A phenylalanine set among aliphatic and basic side chains marked the site examined on the target, a GGDEF domain-containing protein. Substitutions were made in a 67-residue minibinder, each step building on the best design so far, the current lead. All structures and binding effects described here were computed, not measured in a laboratory.

Target sequence: MGVLHFQTNHLMAAAILSHVKRGVGGGNRNALFLRLKEECLRCRRTGEPLSCITIDVDGLTKINDRFGHKIGDLVLKRVASAVRQRLRITDHFFRSGGDEFVVVATDCNGAAAQEMAADLQVLVSQLGLGSKQEPVPTSITTGISTMEGDELKPDTLLARSDTNMRRARQNRNC

Starting binder: SLKGGGTPEERRMRKIYRKVYAALNKQYQAILKEVEENPPKSKKSRQDALIRIAELELAMAEVKALI

Structure prediction before any mutation:
């Protein structure tokens, strides 16, 4: 009989759930700038391309209004978890703001970054959050910037991806 | 490097994570079935059910990544 063993699995499941509830994972904005500075310097030395992908969760205000802020927070955490788990070991994930994330993708040109962003958009759209009776449809908007043979500063590379994300959001909304 | 093997300790931890995933999935499937068969009626009970579903979905996703 596995009664004690079964109870241990339940306690570990509860501990993992509690750990996951505390945050979305990944580095903060300071860690983002430090990593981006390091990778920009490496790319200048090696000539390898570097891409930055800014990610925003669509309609989070509407989700909060309809389902409550607790659900909105859990949506953010689930999206972050899904994105982190799709990244290569050489990619880096950061929370850059309240509802925004950034991926720093090494040895990743613009075409490869576009493929990664498209994959992430499909992945998030297929999460199937909520129940049959009360689905919580979820999607993301992305913006990409790439350092290819030029000497961009970290803040410029990041700002370009943010601008491109906001442009993409405007186009999707109208 | 070797894939899927790892040290004996790493293999032991993956077995634990698979058992944890199974326990979470059992709870997840149970609440999905309950909501389908007996949909909560009040706004509060609907939100409570969605919160629990979302918490289980997140925990399952995080545990699966450790396997």

## Step 1

The substitutions p.Leu50Ser and p.Glu62Ala altered binder helix 2. Leu50 had rested against target Phe67, Ile71, Gly130 and Glu134; Glu62 had touched target Val20, hydrogen-bonded to Ser81 and formed a salt bridge with Arg84. The predicted interaction suffered greatly. No reliable binding arrangement emerged, possibly because serine could not replace leucine's nonpolar bulk, although the two effects were not separated.

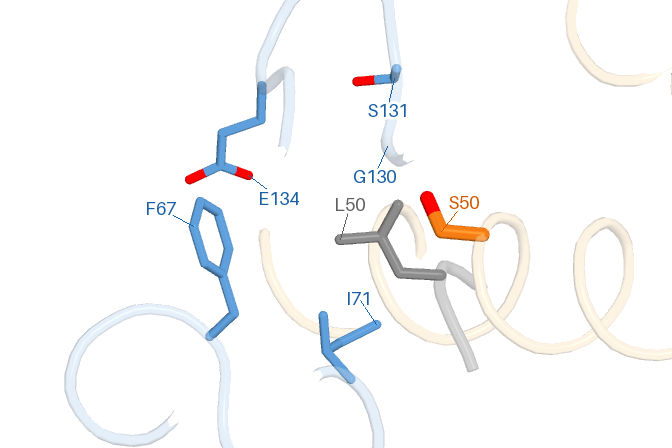
p.Leu50Ser near target Phe67, Ile71 and Glu134, with the old side chain gray, the new one orange and target residues blue. Dashes in these pictures mark polar contacts in a single prediction; only those that persist from model to model count as bonds in the text.

## Step 2

In helix 2, p.Ile53Phe replaced a residue lying against target Gly130. Predicted binding was much weaker. Phe53 kept no stable contact, while binder Ala61 left target Arg78 and binder Leu56 met target Leu17. The ring may have been too bulky to sit against the glycine-containing loop.

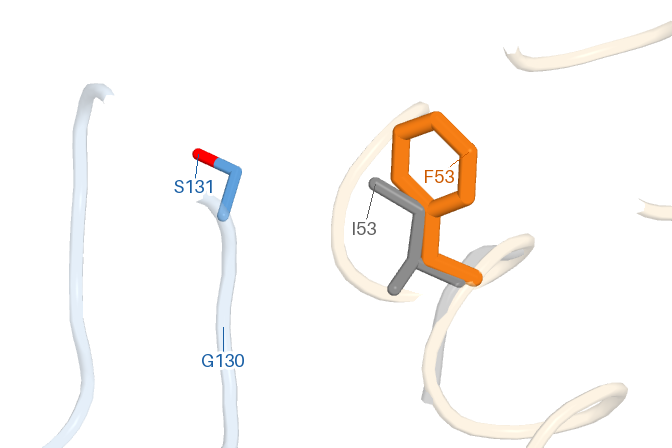
p.Ile53Phe beside target Gly130 and Ser131.

## Step 3

This step combined p.Lys19Ser in helix 1 with p.Arg46Ile in helix 2. Lys19 had hydrogen-bonded to target His5 and touched Asn9; Arg46 had formed a salt bridge with target Glu134. The variant was predicted to be a far worse binder than the current lead. It could not be placed with confidence, suggesting that at least one of these polar contacts helped position the binder.

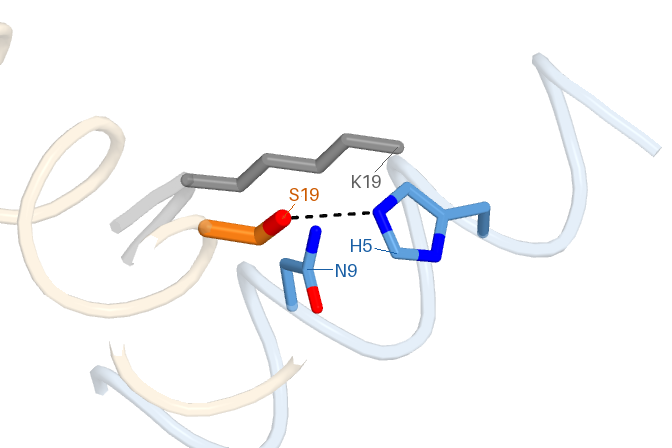
p.Lys19Ser beside target His5 and Asn9.

## Step 4

In helix 2, p.Ile51Glu changed a residue touching target Lys70 and Ile71, and p.Glu57Gln one touching target Leu129. Together they yielded a tighter predicted binder, which became the current lead.

Glu51 kept both neighbours and added a salt bridge to target Lys70. Gln57 stayed against target Leu129 and hydrogen-bonded to the backbone of Gly128 and Gly130, plausibly because an amide can donate hydrogen bonds that a carboxylate cannot. Either substitution, or both, could have explained the gain.

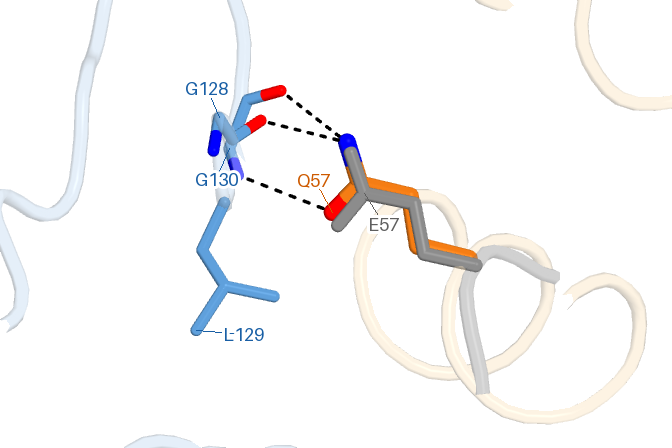
p.Glu57Gln beside target Gly128, Leu129 and Gly130.

## Step 5

Next came p.Val20Gln and p.Glu62Asn. Binder Val20, in helix 1, had touched target Met12 and Ala13, while Glu62 had contacted target Val20 and Ser81. The predicted strength of the interaction was essentially unaffected, and neither substitution was kept. The binder shifted, Gln20 found no steady partner and the Glu51 salt bridge was lost, but Asn62 still hydrogen-bonded to target Ser81. Neither original side chain appeared essential.

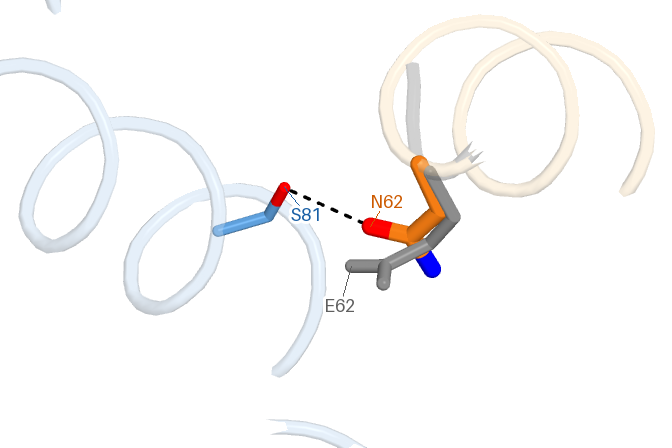
p.Glu62Asn near target Ser81, with the old binder superimposed on the new pose.

## Step 6

In helix 1, p.Glu9Arg changed a residue without stable target contacts, and p.Val20Ile one touching target Met12 and Ala13. Predicted binding was about the same, so the current lead stood. Arg9 remained unengaged and Ile20 touched only target Met12, suggesting that these positions contributed little.

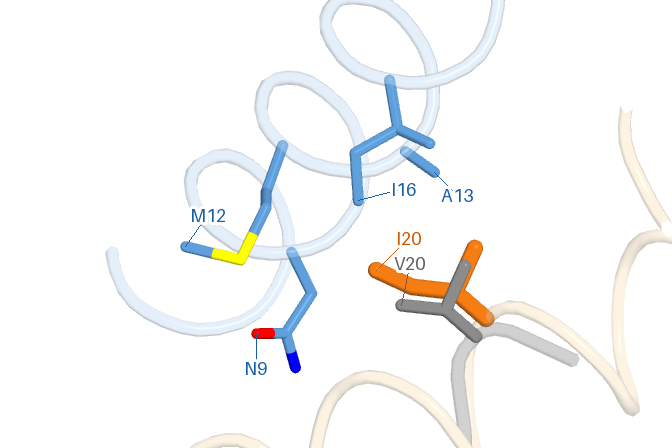
p.Val20Ile near target Met12, Ala13 and Ile16.

## Step 7

The substitution p.Gln57Leu removed the amide that had bonded to the backbone of target Gly128 and Gly130. The variant was a far worse predicted binder than the current lead. No dependable complex was obtained. Leucine's side chain cannot form hydrogen bonds, so those bonds were probably an important anchor.

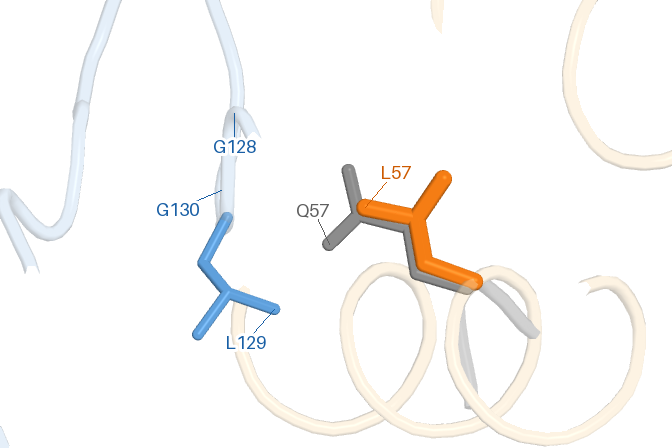
p.Gln57Leu, superimposed on the earlier pose, beside target Gly128, Leu129 and Gly130.

## Step 8

In helix 2, p.Leu58Asp replaced a residue nestled against target Val20, Lys77 and Arg78. It yielded a much looser predicted binder. Asp58 touched target Leu74, Lys77 and Arg78 and even formed a salt bridge with Lys77, but binder Leu50 and Ala54 lost target Gly130 and Leu74, respectively. Lysine and arginine have long hydrocarbon stems, and leucine's fit against them apparently mattered more than charge pairing.

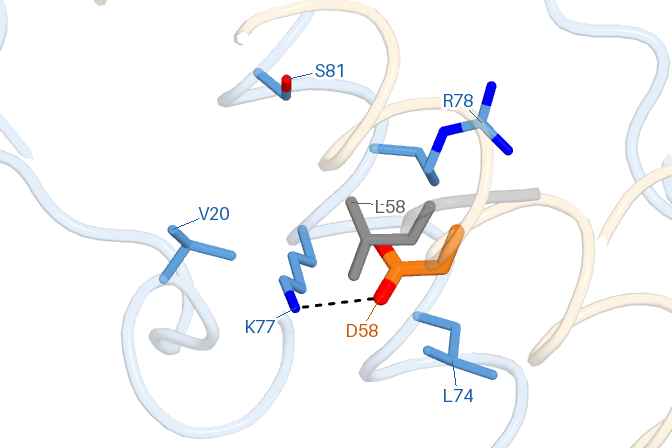
p.Leu58Asp among target Leu74, Lys77 and Arg78.

## Step 9

The adjacent substitutions p.Leu50Ala and p.Glu51Asn followed. Leu50 had contacted target Phe67, Ile71, Gly130, Glu134 and Val136, while Glu51 had paired with target Lys70 and touched Ile71. The modelled interaction suffered severely, and the binder had no reliable placement. As in step 1, a smaller residue 50 probably left a hydrophobic patch uncovered, though the lost charge could also have contributed.

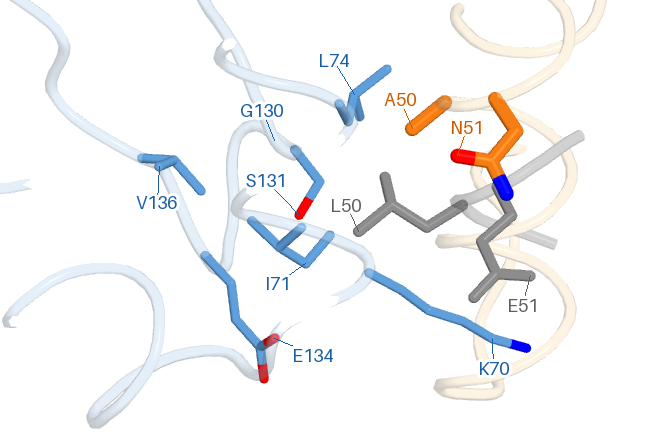
p.Leu50Ala and p.Glu51Asn near target Lys70, Ile71, Glu134 and Val136.

## Step 10

The substitution p.Glu9Gln neutralized a helix 1 residue with no lasting target contact. Computed binding was about the same, and the current lead was retained. Gln9 also lacked a partner, consistent with a position outside the interface where charge mattered little.

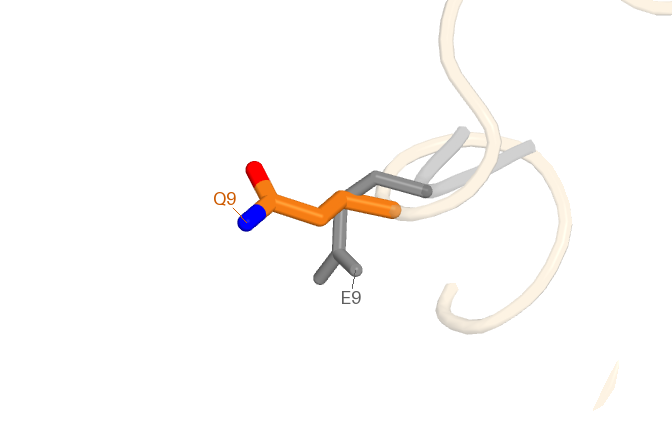
p.Glu9Gln, with the old binder superimposed on the new pose and no target residue close enough to draw.

## Step 11

In helix 2, p.Glu51Asp shortened the residue contacting target Lys70 and Ile71, and p.Val63Phe enlarged one touching target Ile16. The variant was predicted to bind far worse than the current lead. Asp51 still touched target Lys70 but lost the salt bridge and Ile71, while Phe63 met target His19 instead of Ile16. Insufficient reach, excess bulk or both may have been responsible.

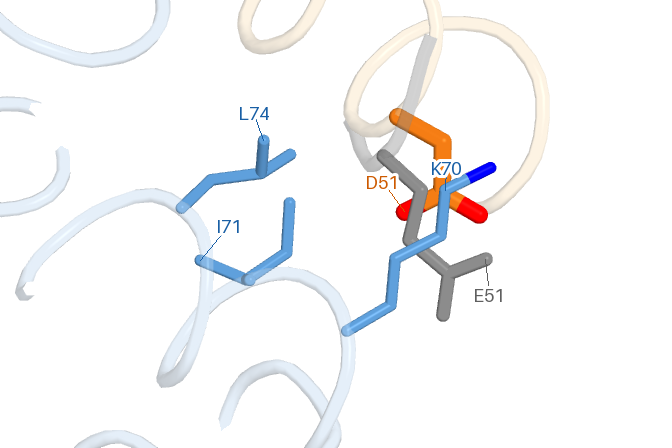
p.Glu51Asp near target Lys70, Ile71 and Leu74.

## Step 12

The pair p.Ile16Met and p.Val63Ile changed binder residues that had touched target Met12 and target Ile16, respectively. It yielded a predicted binder roughly equivalent to the current lead and was not carried forward. Both contacts persisted, as might be expected of conservative hydrophobic exchanges.

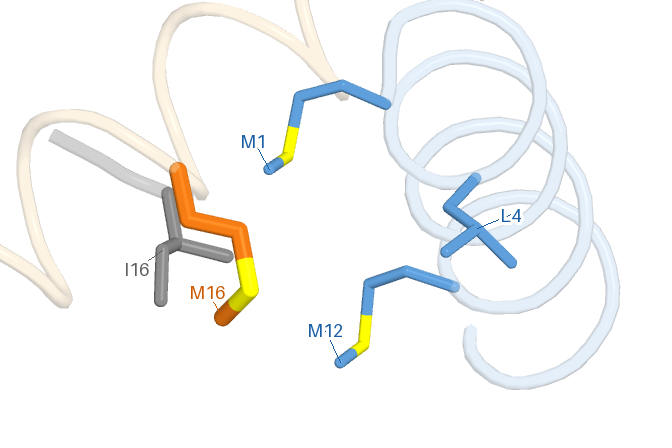
p.Ile16Met near target Met1, Leu4 and Met12.

## Step 13

The substitution p.Glu62Arg reversed the charge of a residue that had touched target Val20 and hydrogen-bonded to Ser81. The interaction's predicted strength was largely unaffected, leaving the current lead in place. Arg62 instead bonded to the backbone of target His19, Arg22 and Gly23. These bonds may have offset the lost contacts and the repulsion from target Arg22.

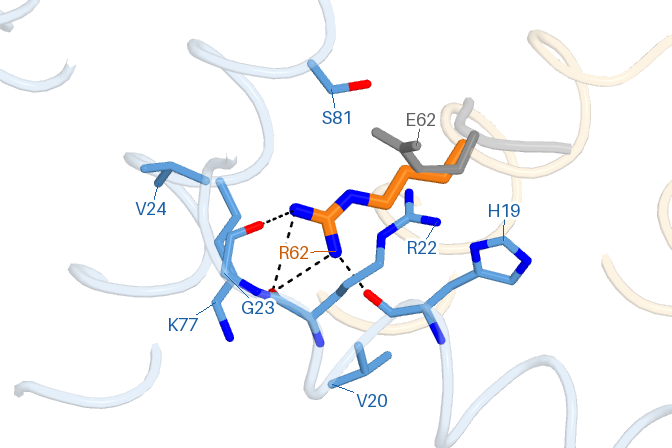
p.Glu62Arg near target His19, Arg22, Gly23 and Ser81.

## Step 14

This step paired p.Ile53His with p.Gln57Glu. Ile53 had lain against target Gly130, and Gln57 had bonded to the backbone of the same loop. Predicted binding was much weaker, with no trustworthy arrangement of the complex. Losing the amide donor was a plausible cause, as was placing another ring at position 53.

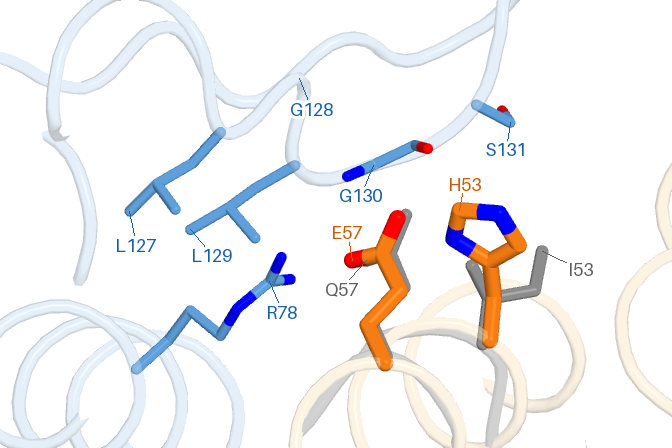
p.Ile53His and p.Gln57Glu near target Gly128, Leu129, Gly130 and Ser131.

## Step 15

The substitution p.Val20Ser changed the neighbour of target Met12 and Ala13, and p.Leu58Met that of target Val20, Lys77 and Arg78. The variant was a much poorer predicted binder than the current lead. Ser20 only grazed target Met12, Met58 exchanged target Val20 for Leu74, and binder Leu50 lost target Gly130. Earlier tolerance at position 20 hinted that leucine's branched shape mattered at 58, although p.Leu58Met was not tested alone.

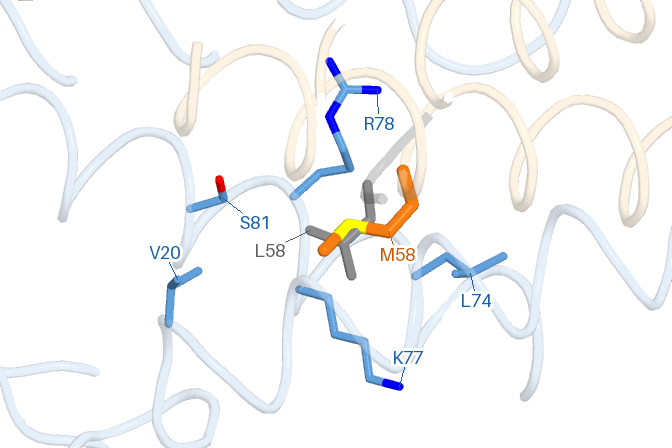
p.Leu58Met among target Val20, Leu74, Lys77 and Arg78.

## Step 16

Here p.Ile16Thr, at a contact with target Met12, accompanied p.Leu58Pro, at the contact with target Val20, Lys77 and Arg78. They yielded a far looser predicted binder that could not be positioned reliably. Proline lacks a backbone amide hydrogen and probably disturbed helix 2, though a contribution from Thr16 was not excluded.

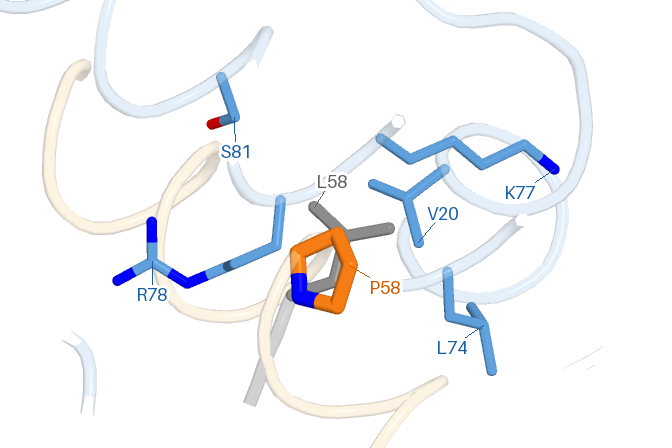
p.Leu58Pro, superimposed on the earlier pose, near target Val20, Lys77 and Arg78.

## Step 17

In helix 2, p.Ala54Leu enlarged a residue that had touched only target Leu74. The predicted interaction benefited, and the variant became the current lead. Leu54 reached target Ile71, Leu74 and Leu129, probably filling a hydrophobic gap between the target's helix and loop. Binder Leu32 also gained contact with target Ser131, whereas binder Leu50 left target Gly130 and binder Glu55 lost a salt bridge to target Lys70.

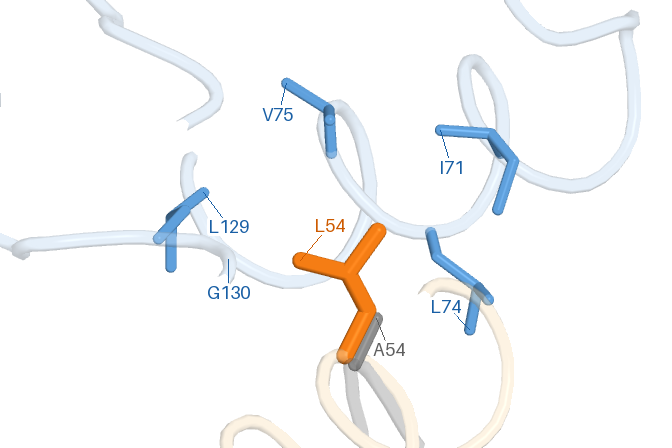
p.Ala54Leu among target Ile71, Leu74, Val75 and Leu129.

## Final design and target preferences

The best design carried p.Ile51Glu, p.Ala54Leu and p.Glu57Gln and was predicted to bind far better than the starting binder, with a confidently modelled interface.

Final binder: SLKGGGTPEERRMRKIYRKVYAALNKQYQAILKEVEENPPKSKKSRQDALERILELQLAMAEVKALI

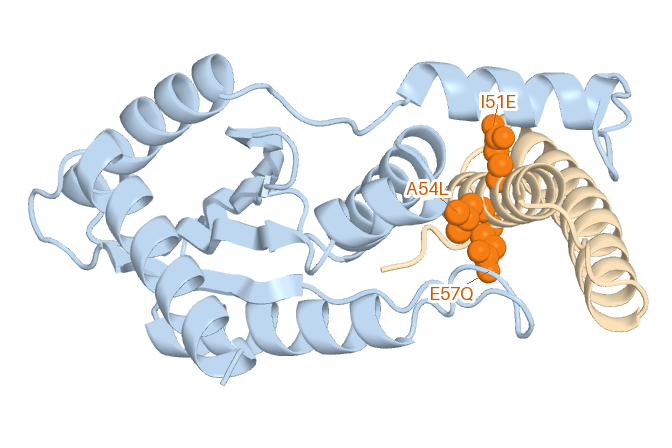
The final complex, with the target pale blue, the binder pale orange and side chains differing from the start as orange spheres.

The predictions favored an interface carried by binder helix 2, with leucines at 50, 54 and 58. These covered, respectively, the target patch around Phe67 and Ile71, the space between Leu74 and Leu129, and the stems of Lys77 and Arg78. Along the target's Gly128 to Gly130 loop, the predictions favored isoleucine at binder position 53 and a hydrogen-bonding glutamine at 57. Glutamate at 51 suited target Lys70, although its benefit was never isolated and its salt bridge was not evident in the final model. At the edges, binder Arg46 paired with target Glu134, and binder Glu62 with target Ser81 and Arg84.

The predictions disfavored phenylalanine at binder position 53, leucine at 57 and aspartate at 58. Paired substitutions also argued, less directly, against shortening 50 or 51, histidine at 53, methionine or proline at 58, phenylalanine at 63 and removing Lys19 and Arg46 together. Binder positions 9, 16, 20 and 62 tolerated some substitutions but offered no predicted gain.